# Editing a helical minibinder against MliC

The surface covered by this binder consists mostly of β-strands, with a few adjoining loops, and it mixes aromatic and aliphatic side chains with polar and charged ones. It belongs to MliC, the membrane-bound lysozyme inhibitor of c-type lysozyme from Roseibium aggregatum.

Target sequence: MEKINPALRQLFAVLGLFVMVTNAAAQSLSMICENPGREYQVTYTLGNREIIVNPDTEQTRYRVLAVEEAEGKLIVAAQTPNGGPAVRVHFRPYRKMEYFVDGQVFQTDGCY

Starting binder, 66 residues: MMSFADFHHLVARTGSEAFIPLLLKFQREYKRRSANAKSEEEKKRIFDEVFKEVYEEYLRIKAEQQ

A model of the two together, with the target as the first chain:
Amino acid sequence: MEKINPALRQLFAVLGLFVMVTNAAAQSLSMICENPGREYQVTYTLGNREIIVNPDTEQTRYRVLAVEEAEGKLIVAAQTPNGGPAVRVHFRPYRKMEYFVDGQVFQTDGCY
Amino acid sequence: MMSFADFHHLVARTGSEAFIPLLLKFQREYKRRSANAKSEEEKKRIFDEVFKEVYEEYLRIKAEQQ
């Protein structure tokens, strides 16, 4: 019986993970958040790993850094590609948008 | 005048090295002035005052970049 190549075993493990990810690539989640003065849309695009804020006509894009997805939770940490402002976006169990300044949450907007 | 969240989005969208320090300045000044605030109403007043000062500085910097 031939020994299985370690690289081939790793390929099978990657294939299993790939199957789970493929369905996520076609999906997005959206919610409406509020601050004094206006509402804005927050969209998480799973396949592109982006958070997009579309206040009226101008988009703000954040690259997803981490996703906490457990039973009942979906929380996405994201930051601009240039290492600038960061957000933490809660879709479940409560919908909210947290704004970071220097690694600390400074403002939270409610969402629905 | 835009809200703090709108300014945070603006800084994120533009990525300017001049504007990111303004967010840090806002945080430092707000924490300093609000350290002994006695009510949420007082904290909000201080928040608005500090943000107005930072936003005016943003406007000055933006005007210099044209």

Nothing was measured at the bench; all structures and effects on binding were model predictions. Each design was made from the best one so far, called the baseline, and compared with it. The starting binder could not be placed reliably on MliC. Below, residues of MliC are marked as the target's, and all others belong to the binder.

## His8Gln/His9Phe/Leu24Asp

The His8Gln/His9Phe/Leu24Asp design ranked worse than the starting binder. It replaced two histidines in helix 1 and put a negative charge in helix 2. Neither binder had a dependable binding mode, so contacts could not explain the difference.

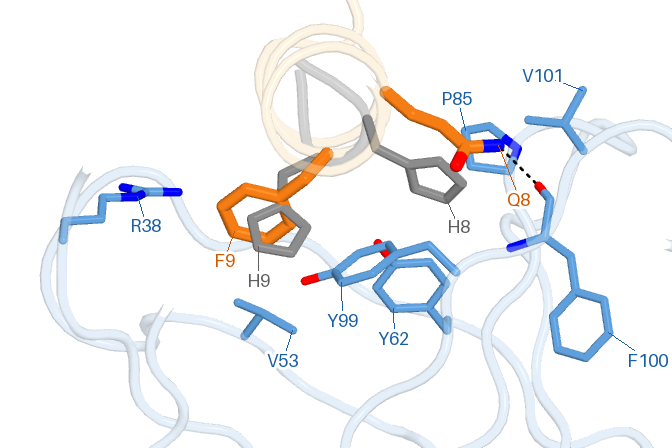
His9Phe and His8Gln, with old side chains in gray, new ones in orange, and target residues including Tyr99 and Phe100 in blue. Dashes in these pictures mark polar contacts in a single prediction; the description keeps to bonds found in a majority of the models.

## Ala12Gln/Leu24Lys

With Ala12Gln/Leu24Lys, computed binding went down, and the starting binder remained the baseline. Nonpolar side chains in helices 1 and 2 became longer and polar, but the binder's placement stayed too uncertain to interpret.

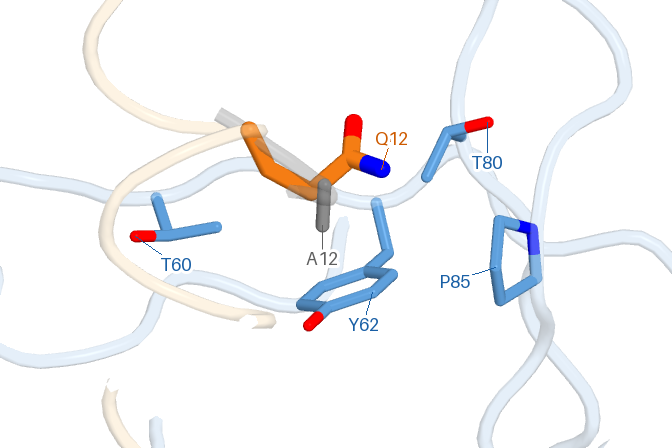
Ala12Gln beside target Thr60, Tyr62, Thr80 and Pro85.

## Lys31Gln/Phe47Tyr

The predicted effect of Lys31Gln/Phe47Tyr was positive, and this design became the baseline. The binder now took a defined position, with Gln31 in helix 2 grazing target Phe106 and Tyr47 in helix 3 just reaching target Gln107. Tyrosine adds a hydroxyl that could suit a neighboring amide, although such light contacts did not reveal which edit helped.

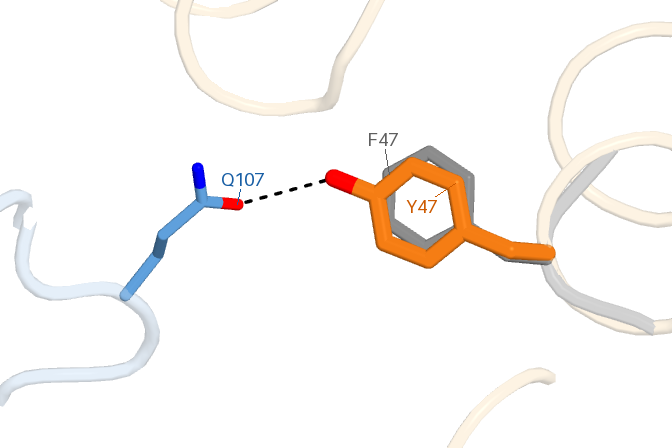
Phe47Tyr near target Gln107, with the old binder superimposed on the new pose.

## His9Gln

His9Gln improved predicted binding and was carried forward. In helix 1, His9 had rested against target Val53 and Tyr99, forming a hydrogen bond to the latter. Gln9 gave up the packing but hydrogen-bonded to both target Tyr99 and Arg38. A flexible amide, able to donate and accept at once, probably matched these polar partners better than the ring had.

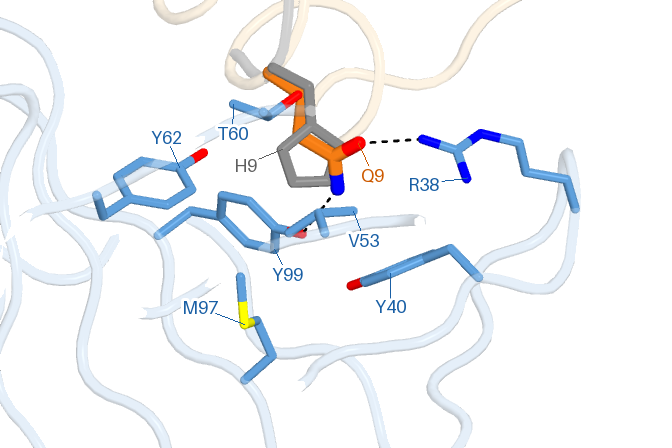
His9Gln among target residues including Arg38, Val53 and Tyr99.

## Ala5Pro/Ile20Lys

Ala5Pro/Ile20Lys was predicted to stabilize the complex, and both edits were kept. Ala5 in helix 1 had packed only against target Tyr99, whereas Pro5 also reached target Asn35, Gln107 and Asp109. Proline is often tolerated in the first turn of a helix, where its ring can add contact surface and stiffen the backbone.

In helix 2, position 20 stayed peripheral, shifting from target Gly84 and Pro85 toward target Asn82 and Gly83, while Leu24 lost its packing with target Val101. The contacts pointed to proline, but this design did not separate the edits.

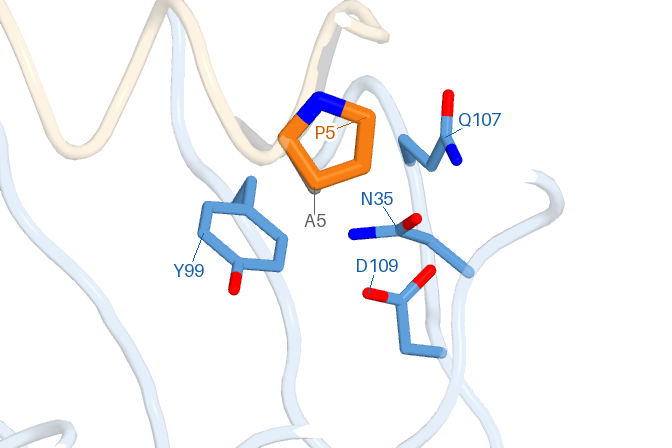
Ala5Pro with target Asn35, Tyr99, Gln107 and Asp109.

## Lys20Val/Tyr47Phe

Computed binding went down sharply with Lys20Val/Tyr47Phe. Val20 merely brushed target Pro85, replacing one marginal contact with another. Tyr47, which in this baseline hydrogen-bonded to target Gln107, became a phenylalanine lying against target Phe106. The lost bond seemed the likelier cause.

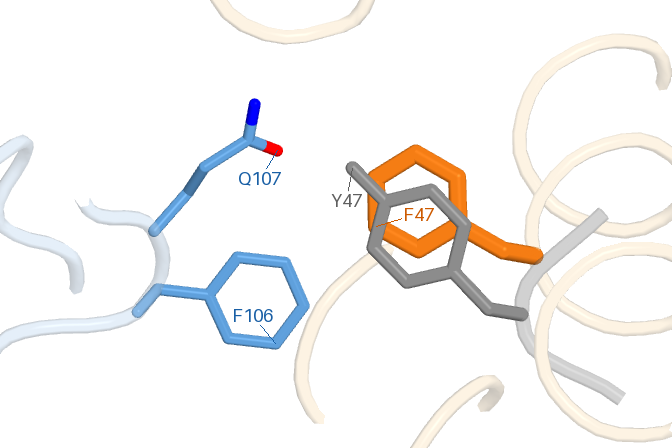
Tyr47Phe next to target Phe106 and Gln107.

## Pro5Ala/Leu24Lys

Pro5Ala/Leu24Lys ranked far worse than the baseline. Of the proline's partners, Ala5 retained only target Tyr99, and Gln27 lost its hydrogen bond to the backbone of target Val101. Lys24 gained a salt bridge to target Asp102, Ser3 packed against target Asn35, and Lys20 bonded to the backbone of target Gly83. These additions apparently could not repay the losses.

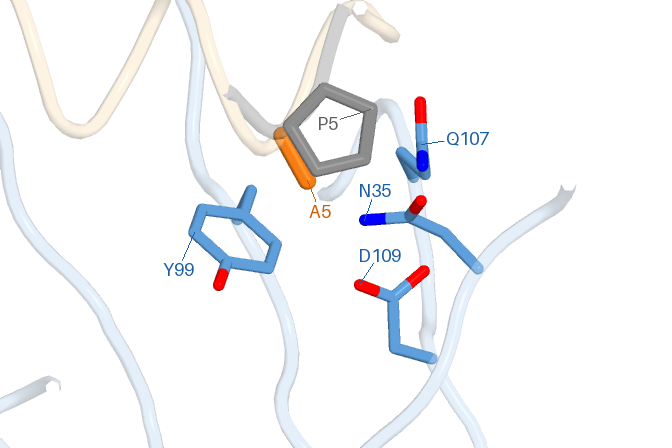
Pro5Ala facing target Asn35, Tyr99, Gln107 and Asp109.

## Gln9His/Lys20Gln

Gln9His/Lys20Gln greatly reduced predicted binding. His9 packed against target Tyr40, Val53, Thr60 and Tyr99 and kept the hydrogen bond to that last residue, but lacked the one to target Arg38. Gln20 settled against target Pro85, and Leu24 regained target Val101. More packing thus did not make a better design, in agreement with the earlier preference for glutamine at position 9.

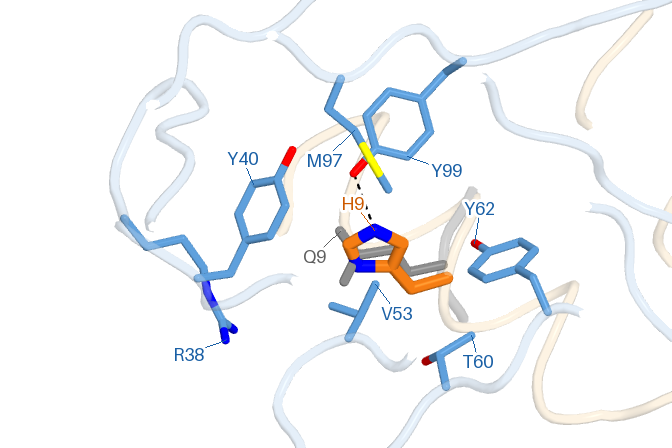
Gln9His surrounded by target residues including Arg38, Tyr40, Val53, Thr60 and Tyr99.

## Ala12Met/Arg28Ile/Tyr30Glu

The predicted effect of Ala12Met/Arg28Ile/Tyr30Glu was strongly negative, and the binder could no longer be placed reliably. In the baseline, Ala12 fitted against target Tyr62 and Pro85, Arg28 formed a salt bridge with target Asp102, and Tyr30 lay against target Phe106. Crowding by methionine, loss of the charge pair and loss of aromatic packing were all plausible causes.

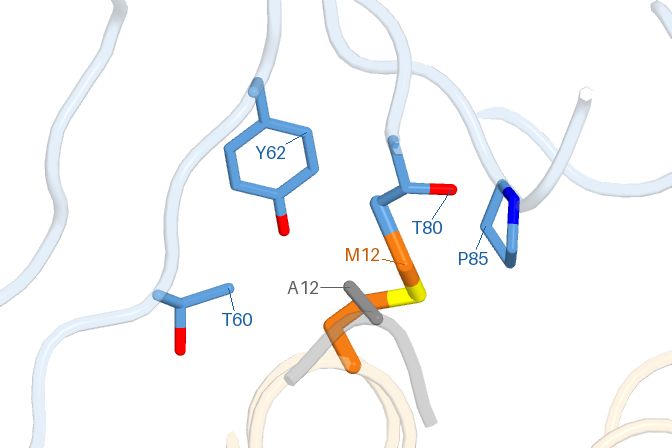
Ala12Met near target Thr60, Tyr62, Thr80 and Pro85.

## Tyr47Phe

On its own, Tyr47Phe was predicted to destabilize the complex severely. Phe47 again packed against target Phe106 in place of bonding to target Gln107. Because only a hydroxyl had been removed, the comparison suggested that its hydrogen bond was worth much more than the substitute ring contact.

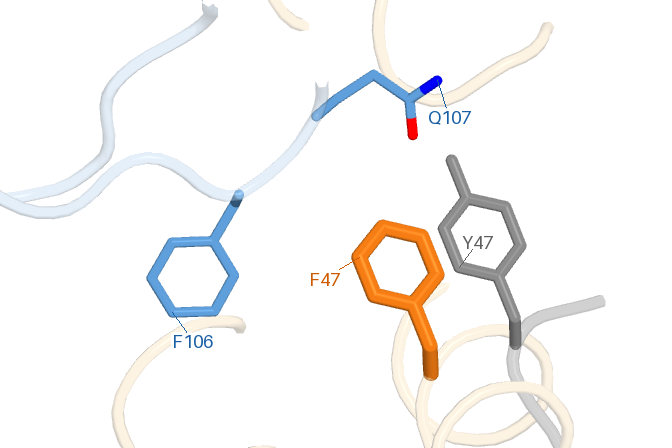
Tyr47Phe with target Phe106 and Gln107.

## Pro5Ala

The single edit Pro5Ala ranked far worse. Alanine kept target Tyr99 but lost target Asn35, Gln107 and Asp109. A new bond from Lys20 to the backbone of target Gly83 and packing of Leu24 against target Val101 did not compensate. This isolated the value of proline, which may have come from its shape, its rigidity or both.

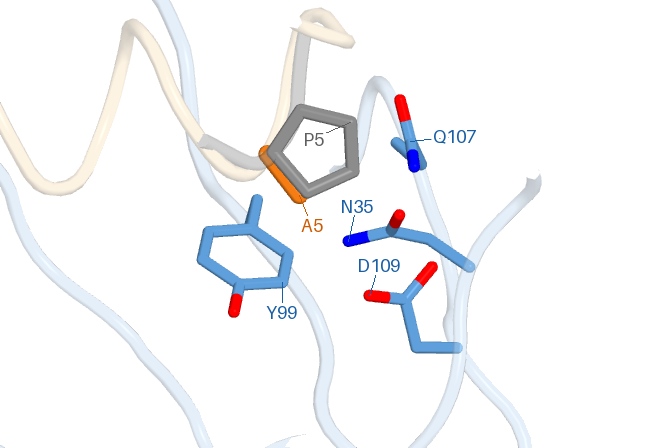
Pro5Ala beside target Asn35, Tyr99, Gln107 and Asp109.

## Ala12His/Leu24Lys

Predicted binding was much reduced by Ala12His/Leu24Lys, and no clear binding mode remained. Histidine may have been too bulky for the space that Ala12 occupied against target Tyr62 and Pro85. Lys24 had earlier been compatible with a defined complex, next to target Asp102, which cast more suspicion on position 12 without settling the matter.

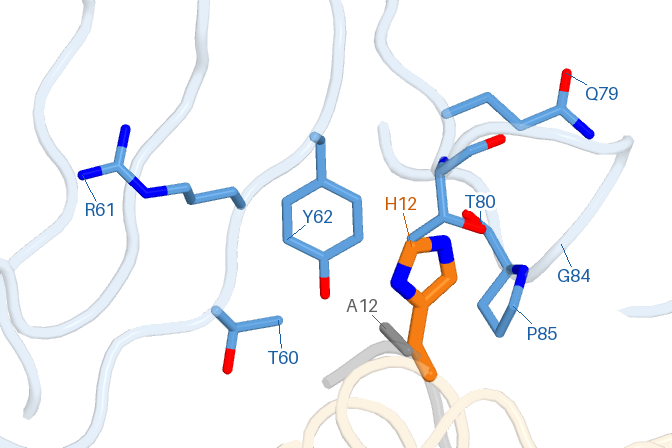
Ala12His, with the variant superimposed on the earlier design's pose, near target residues including Tyr62 and Pro85.

## Pro5Asp/Gln27Ile

Pro5Asp/Gln27Ile sent computed binding steeply down. Asp5 hydrogen-bonded to target Asn35 and Gln107, formed a salt bridge with target Arg38 and packed against target Tyr99, but its negative charge lay close to that of target Asp109. In helix 2, Ile27 preserved packing with target Val101 and Phe106 but could not make glutamine's bond to the target backbone.

Ser3 and Asp6 also lost their hydrogen bonds to target Asn35, while Gln9 gained contact with target Val53. Repulsion, broken bonds and removal of the proline may each have contributed.

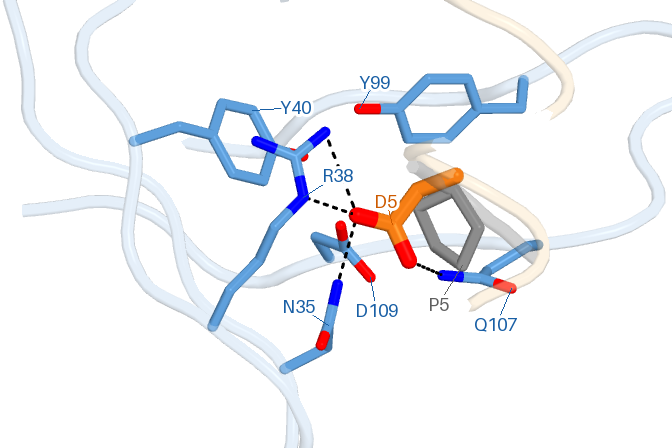
Pro5Asp among target residues including Asn35, Arg38, Gln107 and Asp109.

## Val11Ser

Val11Ser had a large negative predicted effect. Val11 in helix 1 had packed against target Pro85, which the smaller, polar serine scarcely reached, and Gln9 lost its bond to target Arg38. The target's proline ring appeared to need a nonpolar partner of sufficient size.

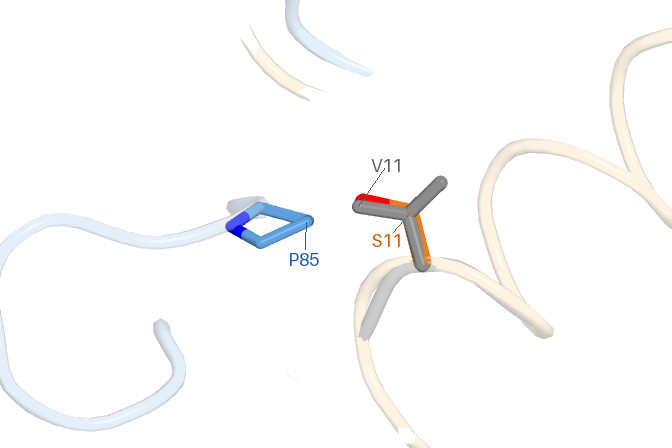
Val11Ser opposite target Pro85.

## Asp6Glu/Gln31Lys/Lys44Gln

Computed binding went up with Asp6Glu/Gln31Lys/Lys44Gln, which became the baseline. In helix 1, Glu6 kept the packing and salt bridge with target Arg38 but dropped aspartate's bond to target Asn35. The restored Lys31 hydrogen-bonded to target Gln104, which the shorter Gln31 had only grazed. Position 44 in helix 3 made no lasting target contact in either form, and Gln9 lost its bond to target Arg38. The lysine's reach may have helped, but no edit could be credited alone.

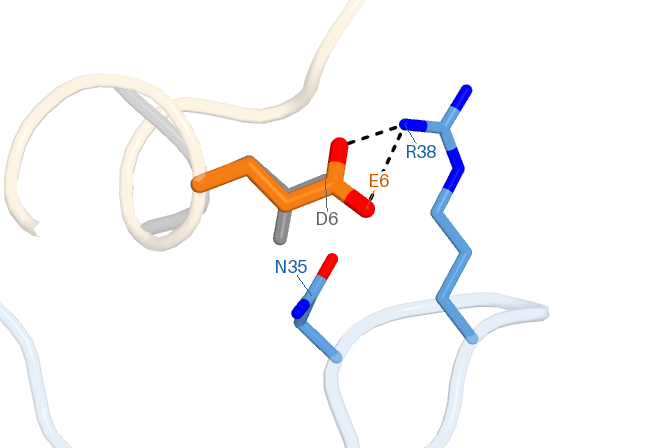
Asp6Glu with target Asn35 and Arg38.

## Pro5Ala/Gln27His

Pro5Ala/Gln27His ranked worse than the new baseline. Ala5 kept target Asn35 and Tyr99 but lost target Gln107. His27 lay against target Val101, Gln104 and Phe106 without glutamine's backbone hydrogen bond. Elsewhere, Phe4 gained target Val101 as Leu23 lost it, Arg13 reached target Gln59, and Arg28 formed a salt bridge with target Asp102. Given the known cost of removing proline, the histidine's own effect was unclear.

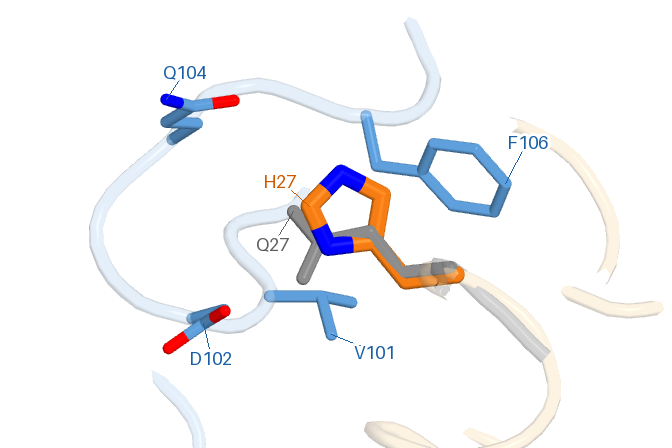
Gln27His near target Val101, Asp102, Gln104 and Phe106.

## Phe4Leu/Glu6Gln

Phe4Leu/Glu6Gln was predicted to destabilize the complex greatly and left the binder's position unresolved. Phe4 had packed against target Phe106 and Gln107, and Glu6 had paired with target Arg38. Removing an aromatic ring and a charge together probably loosened the start of helix 1.

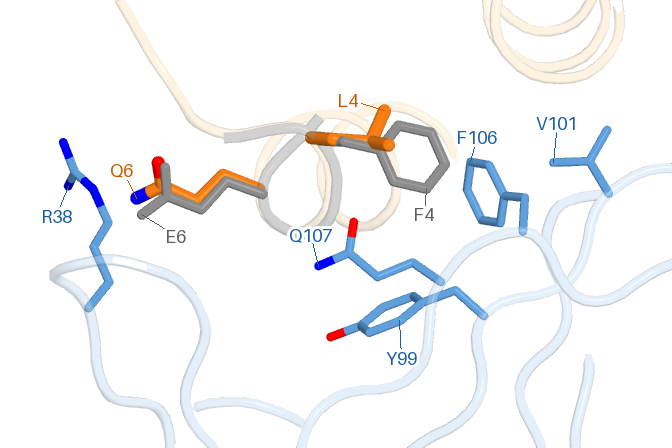
Phe4Leu and Glu6Gln with target residues including Arg38, Phe106 and Gln107.

## Arg13Gln/Phe26Ile

Arg13Gln/Phe26Ile reduced predicted binding and was not kept. Arg13 in helix 1 had made a salt bridge with target Glu58 and a hydrogen bond to target Thr60. Neutral Gln13 instead bonded to the backbone of target Glu58 and Gln59 and rested against target Thr60. In helix 2, Ile26 retained contact with target Phe106, which Tyr47 now also touched. Either the lost charge pair or the lost ring could have been responsible.

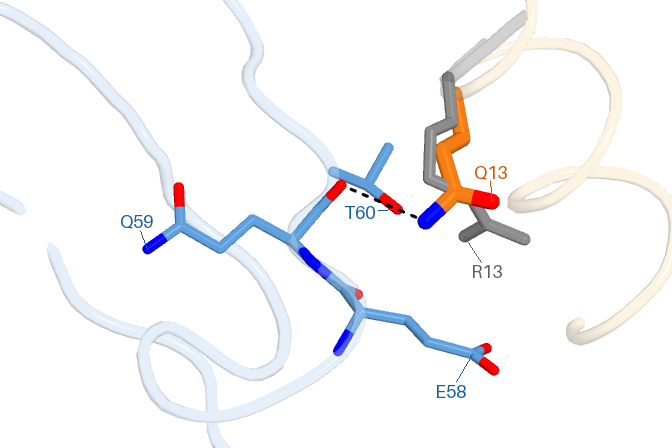
Arg13Gln beside target Glu58, Gln59 and Thr60.

## The resulting design and its interface

The best design carried Ala5Pro/Asp6Glu/His9Gln/Ile20Lys/Lys44Gln/Phe47Tyr. It ranked far better than the starting binder, and its interface was predicted with confidence.

Final sequence: MMSFPEFHQLVARTGSEAFKPLLLKFQREYKRRSANAKSEEEKQRIYDEVFKEVYEEYLRIKAEQQ

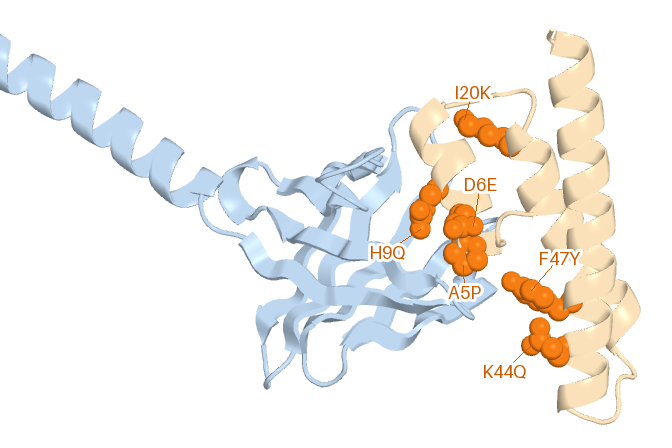
The final complex, with the target in pale blue, the binder in pale orange, and side chains that differ from the start as orange spheres.

The predictions favored four side chains most clearly, each tested by a single edit. These were a rigid Pro5 against target Asn35, Tyr99 and Gln107, the amide of Gln9 bonded to target Tyr99, a nonpolar Val11 against target Pro85, and the hydroxyl-bearing Tyr47 bonded to target Gln107.

Combined edits gave weaker support to a small side chain at position 12, an acid at position 6 facing target Arg38, and a base at position 13 facing target Glu58. They were also consistent with keeping aromatic Phe4, Phe26 and Tyr30 around target Phe106, Gln27 bonded to the backbone of target Val101, and Lys31 bonded to target Gln104.

The predictions disfavored designs with bulk at position 12, a small polar residue at position 11 or an acid beside target Asp109. Extra contacts elsewhere never made up for losing the ring of Pro5 or the hydroxyl of Tyr47.